# Designing an antibody Fv against a RidA family protein from Clostridia

Target sequence: MDMINRYECNGLYARVVEHNGILYFAGRTCGDYEKIEDQTRGILKIIEDTLEAHNSDKRHILRAQIFLKDIARDYQPMNEVWKSWIEPGYEPARVTVQASLAREHSLIEIVVTAVTKEANEE

Starting heavy chain (HC) and light chain (LC), each numbered sequentially: VH: QVQLQESGPGLVKPSETLSLTCTVSGFPVNQYVLHWVRQAPGKGLEWLGVIYVKGKTTYNTPFTSRLTISVDTSKNQFSLKLSSVTAADTAVYYCARKDATLLMHWGQGTLVTVSS VL: EIVLTQSPDFQSVTPKEKVTITCRASQSVEFFLHWYQQKPDQSPKLLIKHASALQSGIPSRFSGSGSGTDFTLTINSLEAEDAATYYCQQDHKKLLTFGQGTKLEIK

The two are predicted to dock like this:
Amino acid sequence: MDMINRYECNGLYARVVEHNGILYFAGRTCGDYEKIEDQTRGILKIIEDTLEAHNSDKRHILRAQIFLKDIARDYQPMNEVWKSWIEPGYEPARVTVQASLAREHSLIEIVVTAVTKEANEE
Amino acid sequence: QVQLQESGPGLVKPSETLSLTCTVSGFPVNQYVLHWVRQAPGKGLEWLGVIYVKGKTTYNTPFTSRLTISVDTSKNQFSLKLSSVTAADTAVYYCARKDATLLMHWGQGTLVTVSS
Amino acid sequence: EIVLTQSPDFQSVTPKEKVTITCRASQSVEFFLHWYQQKPDQSPKLLIKHASALQSGIPSRFSGSGSGTDFTLTINSLEAEDAATYYCQQDHKKLLTFGQGTKLEIK
Repeated sequence: MDMINRYECNGLYARVVEHNGILYFAGRTCGDYEKIEDQTRGILKIIEDTLEAHNSDKRHILRAQIFLKDIARDYQPMNEVWKSWIEPGYEPARVTVQASLAREHSLIEIVVTAVTKEANEE
Repeated sequence: QVQLQESGPGLVKPSETLSLTCTVSGFPVNQYVLHWVRQAPGKGLEWLGVIYVKGKTTYNTPFTSRLTISVDTSKNQFSLKLSSVTAADTAVYYCARKDATLLMHWGQGTLVTVSS
Repeated sequence: EIVLTQSPDFQSVTPKEKVTITCRASQSVEFFLHWYQQKPDQSPKLLIKHASALQSGIPSRFSGSGSGTDFTLTINSLEAEDAATYYCQQDHKKLLTFGQGTKLEIK
């Protein structure tokens, strides 16, 4: 039985939980920007840096869940940013839905599940 | 609450190894990405390297053969060793914690002078 | 390596003036460029993140703009406490780099 490892705990949640080589990320927002494209780019940078810190990368993302405050307005411009970031052939299983987000200025929240490179080599 | 504090000898002789420790409080050292940055007197900031949560390191290109960054979880510290120092390594050395993509928390810095 | 070149290196300024500092990257960093302020004998302080987003607690007289390779930090009405050295920094790739710095002094 493998240990559960928790990183960046703040009393409410861990930003990353690892078990059996699987990385479960907390949801990420980047609401400092007005435009959906900039919020999306900021979130994807945070995700990519977090993957690297945990010996992973965007090719090892299994699942992505995307929550949009206004899906009718923002789906297409979000997808343009996503497509430019994702590597063809390594797309994660993805869902995109509309939701009320916890922070007033957030237009988008993304949560991913990934595997470490160690687990993938087995 | 979040604090970082550099410590070590203020004087190091040429050709020896510079050793510094960053003591952190308010967070576990092994849960965050940690950086070293230096600044020669009157000069700009120079990034030295990073250590990730599982101990992987990345060093700035000029330092790859001389720099070691490591973590001591039991003491809640991380450290820098720079071998074969010269006068060009005289600088204020900062430790910093990365929040998301940003260097948000910095130590006060400690001056290390390389001199005979 | 991504080289960041700031201009000017030094500027002597009068309170209430508008001050503009530029940062040019040797290759695109998209908007992953940040600005730091460093006062004498202090550690750097994050001022602007992702080219244009003001860090919490930073006065609104500070603003940033740009993307790709050309970035600008603007102080719209300089105050005496803004005398400091300003650095741009990128983290678009693994290897972080800083600009050489721009020192502002009050006349």

All structures and binding outcomes here are computed predictions, not measurements.

## The CDR1 and CDR2 loops

Problem 1. HC Lys56 has no steady target contact in the starting design, the first reference. What does the swap HC Lys56Ser do?

Solution. The trial ranks about the same, so the reference stays. Serine finds no lasting partner either, which probably explains the tie.

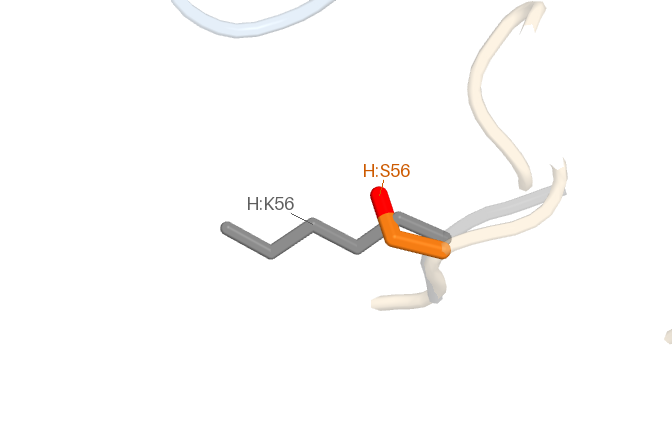
HC Lys56Ser, with the old side chain gray and the new one orange; target residues, blue in close-ups, are too distant to appear here. Only one of the repeated predictions is pictured each time, with dashes for its possible hydrogen bonds; the text follows the consensus of the predictions, so the two can differ.

Problem 2. LC Phe32, in CDR-L1, rests against target Lys45. How does LC Phe32Ile fare?

Solution. It ranks worse and is dropped. Isoleucine still meets target Lys45 and LC His50 gains a backbone hydrogen bond with target Tyr33, but LC Phe31 leaves target Asp38. A flat ring may support this patch better than a branched chain.

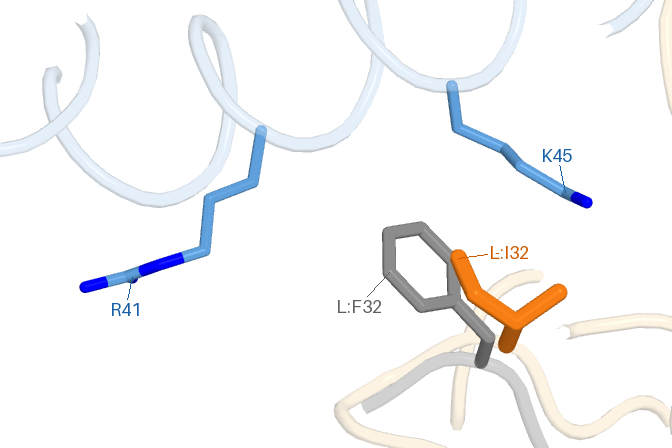
LC Phe32Ile with target Arg41 and Lys45.

Problem 3. HC Gln31, in CDR-H1, lies against target Tyr7 and hydrogen-bonds to the backbone of target Glu8 and Cys9. What follows from HC Gln31Asn?

Solution. Computed binding goes down, and glutamine stays. Asparagine contacts target Tyr7 and Glu8 and keeps the Glu8 backbone bond, but loses the one to Cys9. Being one carbon shorter, it probably cannot reach both.

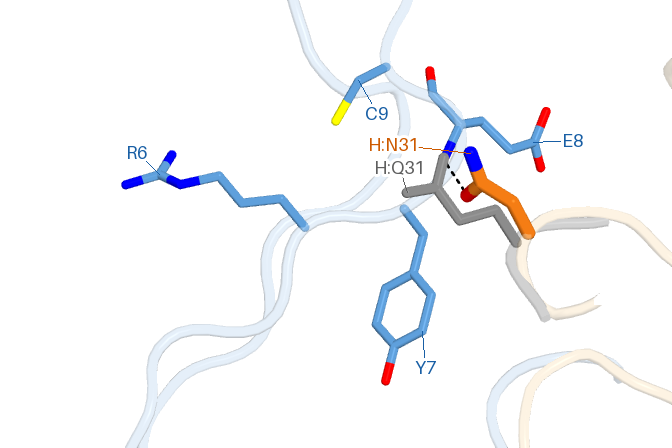
HC Gln31Asn with target Arg6, Tyr7, Glu8 and Cys9.

## The CDR1 loops and their neighbours

Problem 4. HC Lys98, in CDR-H3, forms a salt bridge with target Asp49, while LC Phe31 leans on target Asp38 and Arg41. What do HC Lys98Gln and LC Phe31Ile do together?

Solution. The ranking hardly moves, and neither is kept. Glutamine has no steady contact, and isoleucine settles against target Tyr33, with which LC His50 gains a backbone hydrogen bond. HC Thr101 leaves target Lys45, and HC Asp99 nears the like-charged target Glu8. Gains and losses may cancel.

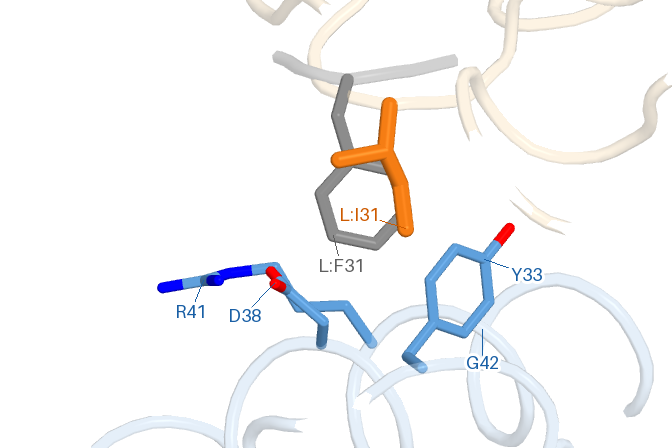
LC Phe31Ile with target Tyr33, Asp38, Arg41 and Gly42.

Problem 5. HC Tyr32, in CDR-H1, sits against target Glu8. How does HC Tyr32Lys compare?

Solution. By the model, this design is far less likely to bind, so tyrosine stays. Although lysine could in principle pair with glutamate, the model cannot place it reliably, leaving no contacts to explain the fall.

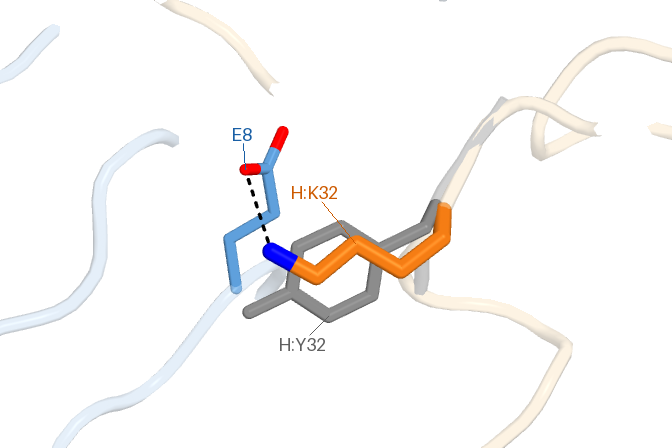
HC Tyr32Lys with target Glu8.

Problem 6. LC Phe31 contacts target Asp38 and Arg41, and LC Ser52, in CDR-L2, grazes target Tyr33. What comes of LC Phe31His with LC Ser52Tyr?

Solution. Computed binding is about level, and the reference stands. Histidine only brushes target Tyr33, Asp38 and Arg41, while the new tyrosine presses against target Tyr33. HC Lys98 loses its bridge to target Asp49. The added packing may offset the losses.

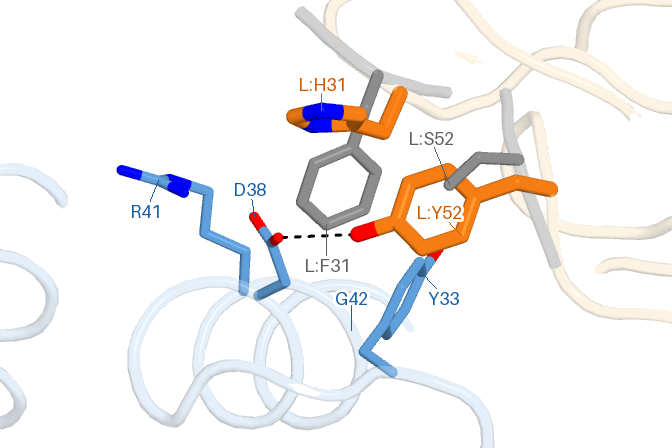
LC Phe31His and LC Ser52Tyr with target Tyr33, Asp38, Arg41 and Gly42.

Problem 7. HC Asn30, in CDR-H1, just reaches target Tyr7. What is the effect of HC Asn30Gly?

Solution. The design ranks much as before, and the swap is not adopted. Glycine makes similarly faint contact, suggesting that the side chain contributes little.

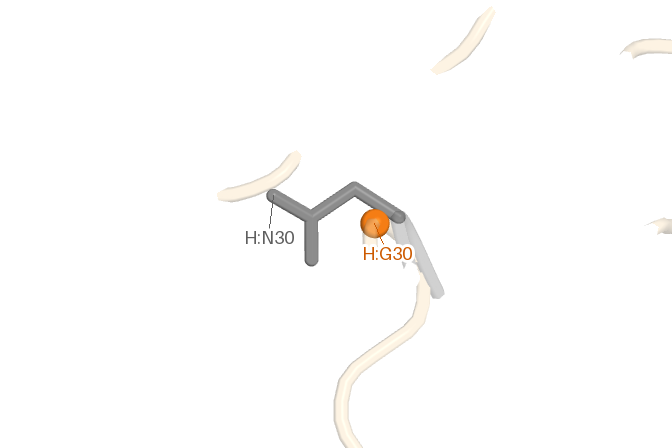
HC Asn30Gly, with no target residue near enough to draw.

## The CDR3 loops and the target helix

Problem 8. HC Thr101, in CDR-H3, nestles against target Lys45 and Ile46, and LC His92, in CDR-L3, skims target Lys45. How do HC Thr101Ser and LC His92Asn fare together?

Solution. The pair ranks better and becomes the reference. Serine hydrogen-bonds to target Asp49, while asparagine remains at the fringe of target Lys45. HC Lys98 loses its bridge to target Asp49, and LC Lys49 its packing against target Asp32. The new hydrogen bond may help, but this trial cannot separate the two swaps.

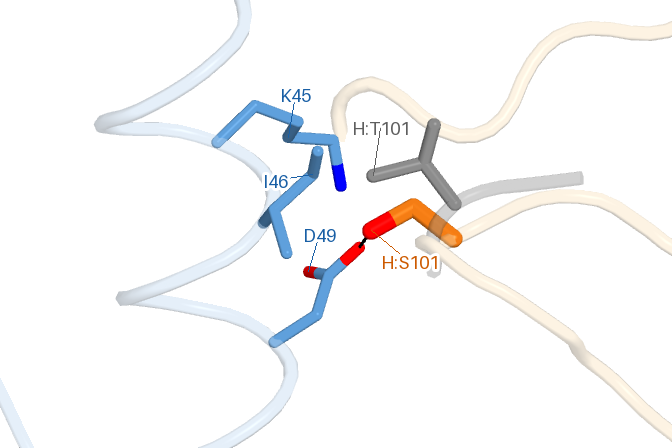
HC Thr101Ser with target Lys45, Ile46 and Asp49.

Problem 9. HC Lys98 now has only glancing contact with target Asp49. What does HC Lys98Gln do alone?

Solution. Computed binding goes up, and the swap joins the reference. Glutamine has no steady target partner, so no new contact explains the gain. Perhaps a charge without its salt bridge is costly to shield from water. In trial 4, the same swap removed an intact bridge and came with a second change.

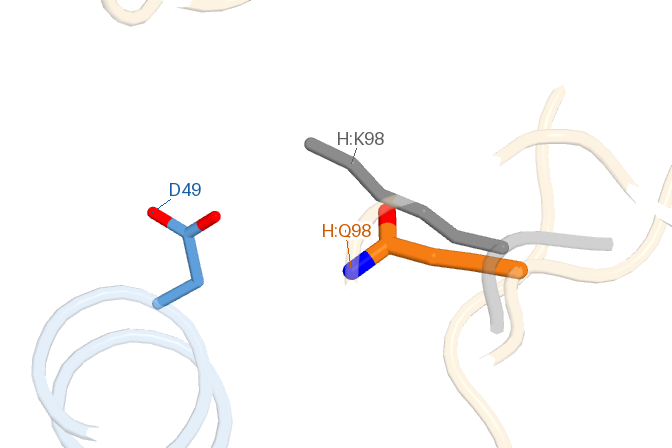
HC Lys98Gln with target Asp49.

## The CDR1 and CDR3 loops of both chains

Problem 10. HC Tyr32 rests on target Glu8 and, in this reference, hydrogen-bonds to the backbone of target Cys9. LC Phe32 lies against target Lys45. What happens with HC Tyr32His and LC Phe32Asp?

Solution. Binding becomes less likely, by the model, and both are dropped. Each new residue keeps the packing partner, but the bond to target Cys9 goes, as does that between LC His50 and target Tyr33. Salt bridges form from HC Asp99 to target Arg15 and from LC Asp91 to target Lys45, apparently without compensating. Either swap could be responsible.

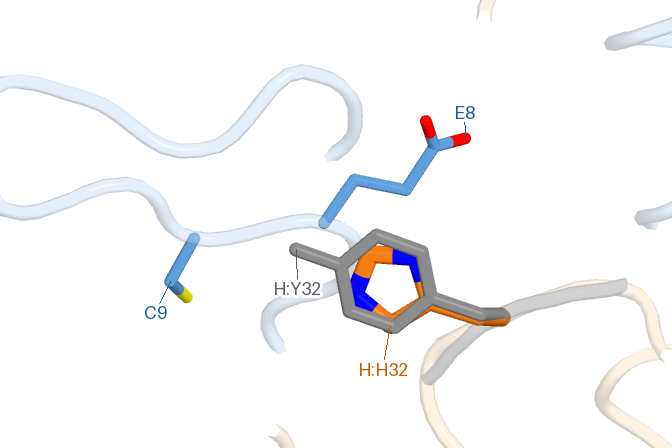
HC Tyr32His with target Glu8 and Cys9.

Problem 11. HC Val33 lightly touches target Ala53, and HC Ala100 grazes target Arg28 and Ile46. How does HC Val33Ala with HC Ala100Tyr rank?

Solution. It ranks far worse, leaving the reference unchanged. HC Ala33 has no steady contact. Tyrosine lies against target Arg15 and Arg28 and hydrogen-bonds to the former, and HC Asp99 is no longer near target Glu8. These seemingly helpful changes do not explain the result. Crowding by the ring or lost support from valine might.

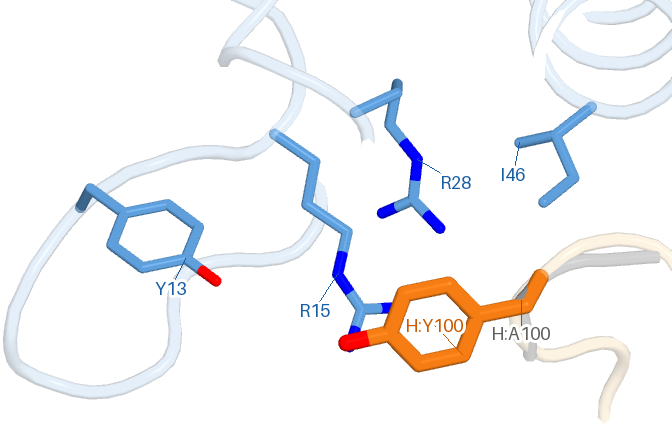
HC Ala100Tyr with target Tyr13, Arg15, Arg28 and Ile46.

Problem 12. HC Ser101 sits against target Asp49 and hydrogen-bonds to it. What does HC Ser101Gly do?

Solution. Computed binding goes down sharply, so serine stays. Glycine scarcely reaches target Asp49, and HC Gln31 loses its bond to the backbone of target Cys9. The missing hydroxyl is a likely cause, perhaps along with a floppier loop.

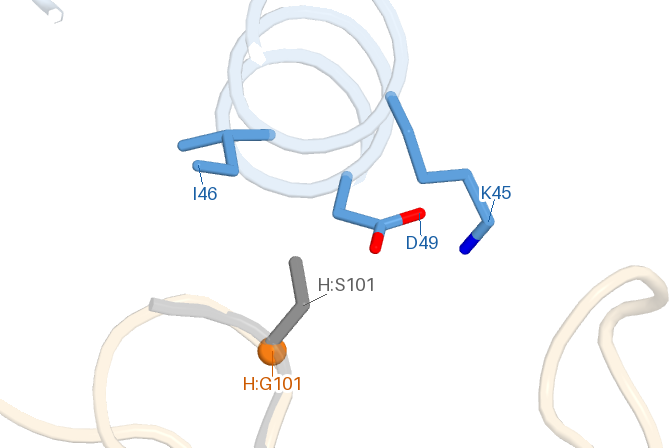
HC Ser101Gly with target Lys45, Ile46 and Asp49.

Problem 13. LC Asp91, in CDR-L3, makes a backbone hydrogen bond with target Lys45 and lies near target Asp49. How does LC Asp91Asn compare?

Solution. The model rates it more likely to bind, and it becomes the reference. Asparagine keeps the backbone bond, and HC Ala100 now packs against target Ile46. The neutral amide probably relieves repulsion from target Asp49 while preserving the side chain's shape.

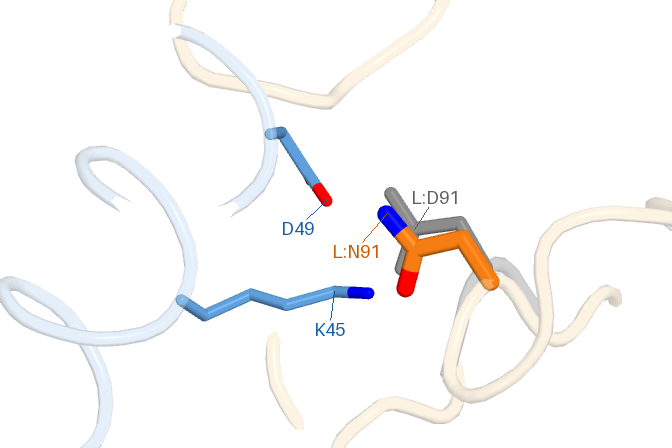
LC Asp91Asn with target Lys45 and Asp49.

## Around target Tyr7 and Glu8

Problem 14. HC Asn30 still only brushes target Tyr7. What follows from HC Asn30Gln?

Solution. Predicted binding is essentially unchanged, and asparagine stays. The longer amide touches target Tyr7 just as faintly. Together with the glycine trial, this suggests a tolerant position.

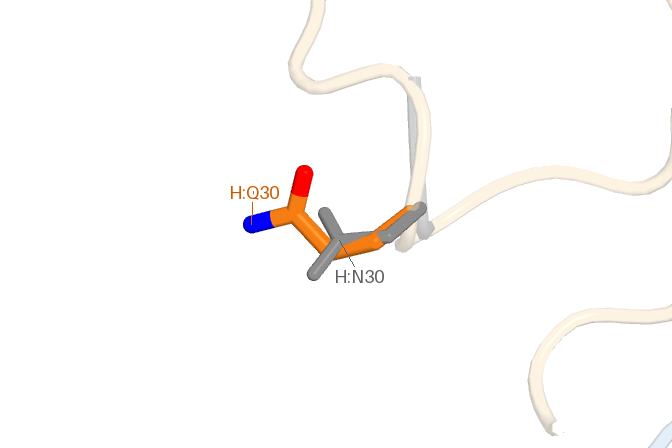
HC Asn30Gln, with no target residue close enough to show.

Problem 15. HC Tyr32 lies against target Glu8. What is the effect of HC Tyr32Ser?

Solution. The trial ranks far worse and is discarded. Serine holds no steady contact, and HC Gln31 loses its bond to the backbone of target Cys9. The large ring may both cover target Glu8 and steady the loop, which would also fit the lysine and histidine trials.

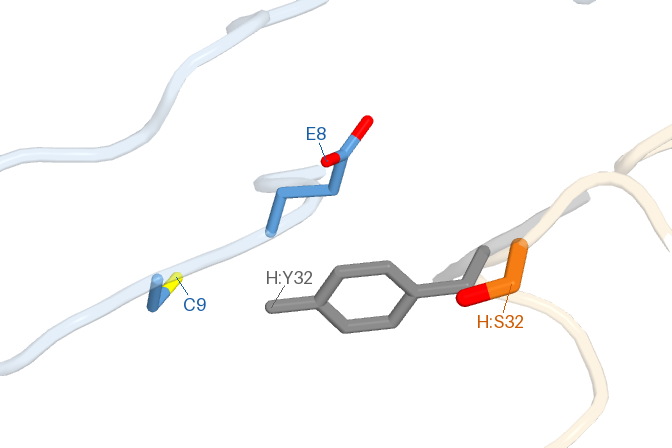
HC Tyr32Ser with target Glu8 and Cys9.

## Around target Lys45 and Asp49

Problem 16. LC Phe32 rests on target Lys45. How does LC Phe32Met fare?

Solution. Computed binding falls steeply, so phenylalanine stays. Methionine touches the same lysine, so the contacts do not explain the loss. As with isoleucine and aspartate, the absence of a rigid, flat ring may matter.

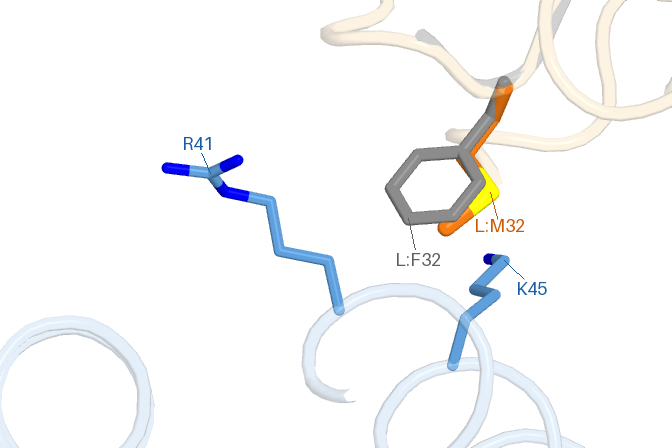
LC Phe32Met with target Arg41 and Lys45.

Problem 17. HC Ser101 touches and hydrogen-bonds to target Asp49. What comes of HC Ser101Tyr?

Solution. The design is far less likely to bind, by the model, and serine is retained. Tyrosine spreads over target Lys45, Ile46 and Asp49 but lacks the hydrogen bond. LC His50 gains a backbone bond with target Tyr33, and LC Ala53 meets target Asp32. Extra contact apparently cannot replace a small, well-placed hydroxyl.

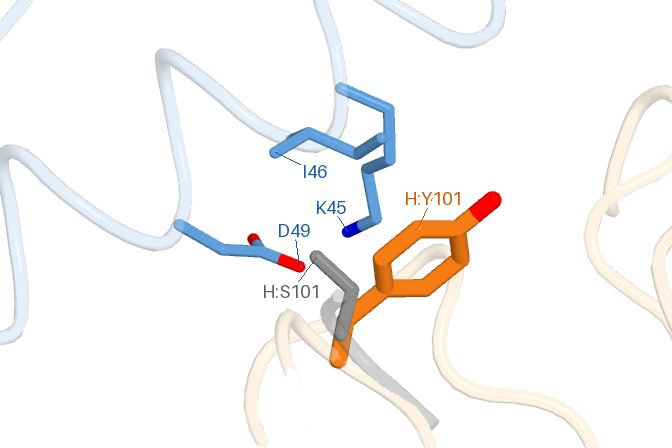
HC Ser101Tyr with target Lys45, Ile46 and Asp49.

## The whole interface

The best design is the reference from trial 13, which ranks far better than the start and has a confidently predicted interface. It carries HC Lys98Gln, HC Thr101Ser, LC Asp91Asn and LC His92Asn.

Final sequence: VH: QVQLQESGPGLVKPSETLSLTCTVSGFPVNQYVLHWVRQAPGKGLEWLGVIYVKGKTTYNTPFTSRLTISVDTSKNQFSLKLSSVTAADTAVYYCARQDASLLMHWGQGTLVTVSS VL: EIVLTQSPDFQSVTPKEKVTITCRASQSVEFFLHWYQQKPDQSPKLLIKHASALQSGIPSRFSGSGSGTDFTLTINSLEAEDAATYYCQQNNKKLLTFGQGTKLEIK

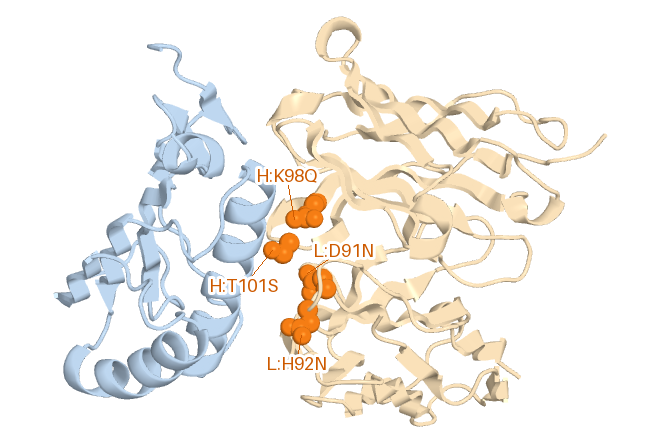
The final complex, with the target pale blue, the binder pale orange and side chains that differ from the start as orange spheres.

Near target Asp49, the predictions favor neutral polar side chains: a small hydrogen-bond donor at HC Ser101, and amides at HC Gln98 and LC Asn91. They also favor aromatic rings, HC Tyr32 against target Glu8 and LC Phe32 against target Lys45, and the reach of HC Gln31 to the backbone of target Arg6, Glu8 and Cys9.

Other modelled contacts are less tested. HC Tyr52 meets target Glu52 and Ala53, HC Val53 meets target Tyr7 and His54, LC Phe31 meets target Asp38 and Arg41, and LC His50 and Ala53 meet target Tyr33. Salt bridges join HC Lys54 to target Glu18, LC Lys49 to target Asp32, and HC Lys56 and LC Lys94 to target Glu52.

The predictions disfavor a negative charge beside target Asp49, replacing HC Tyr32 or LC Phe32, shortening HC Gln31, and glycine or tyrosine at HC position 101. Bulk at HC position 100 is also suspect, though it is tested only alongside another swap.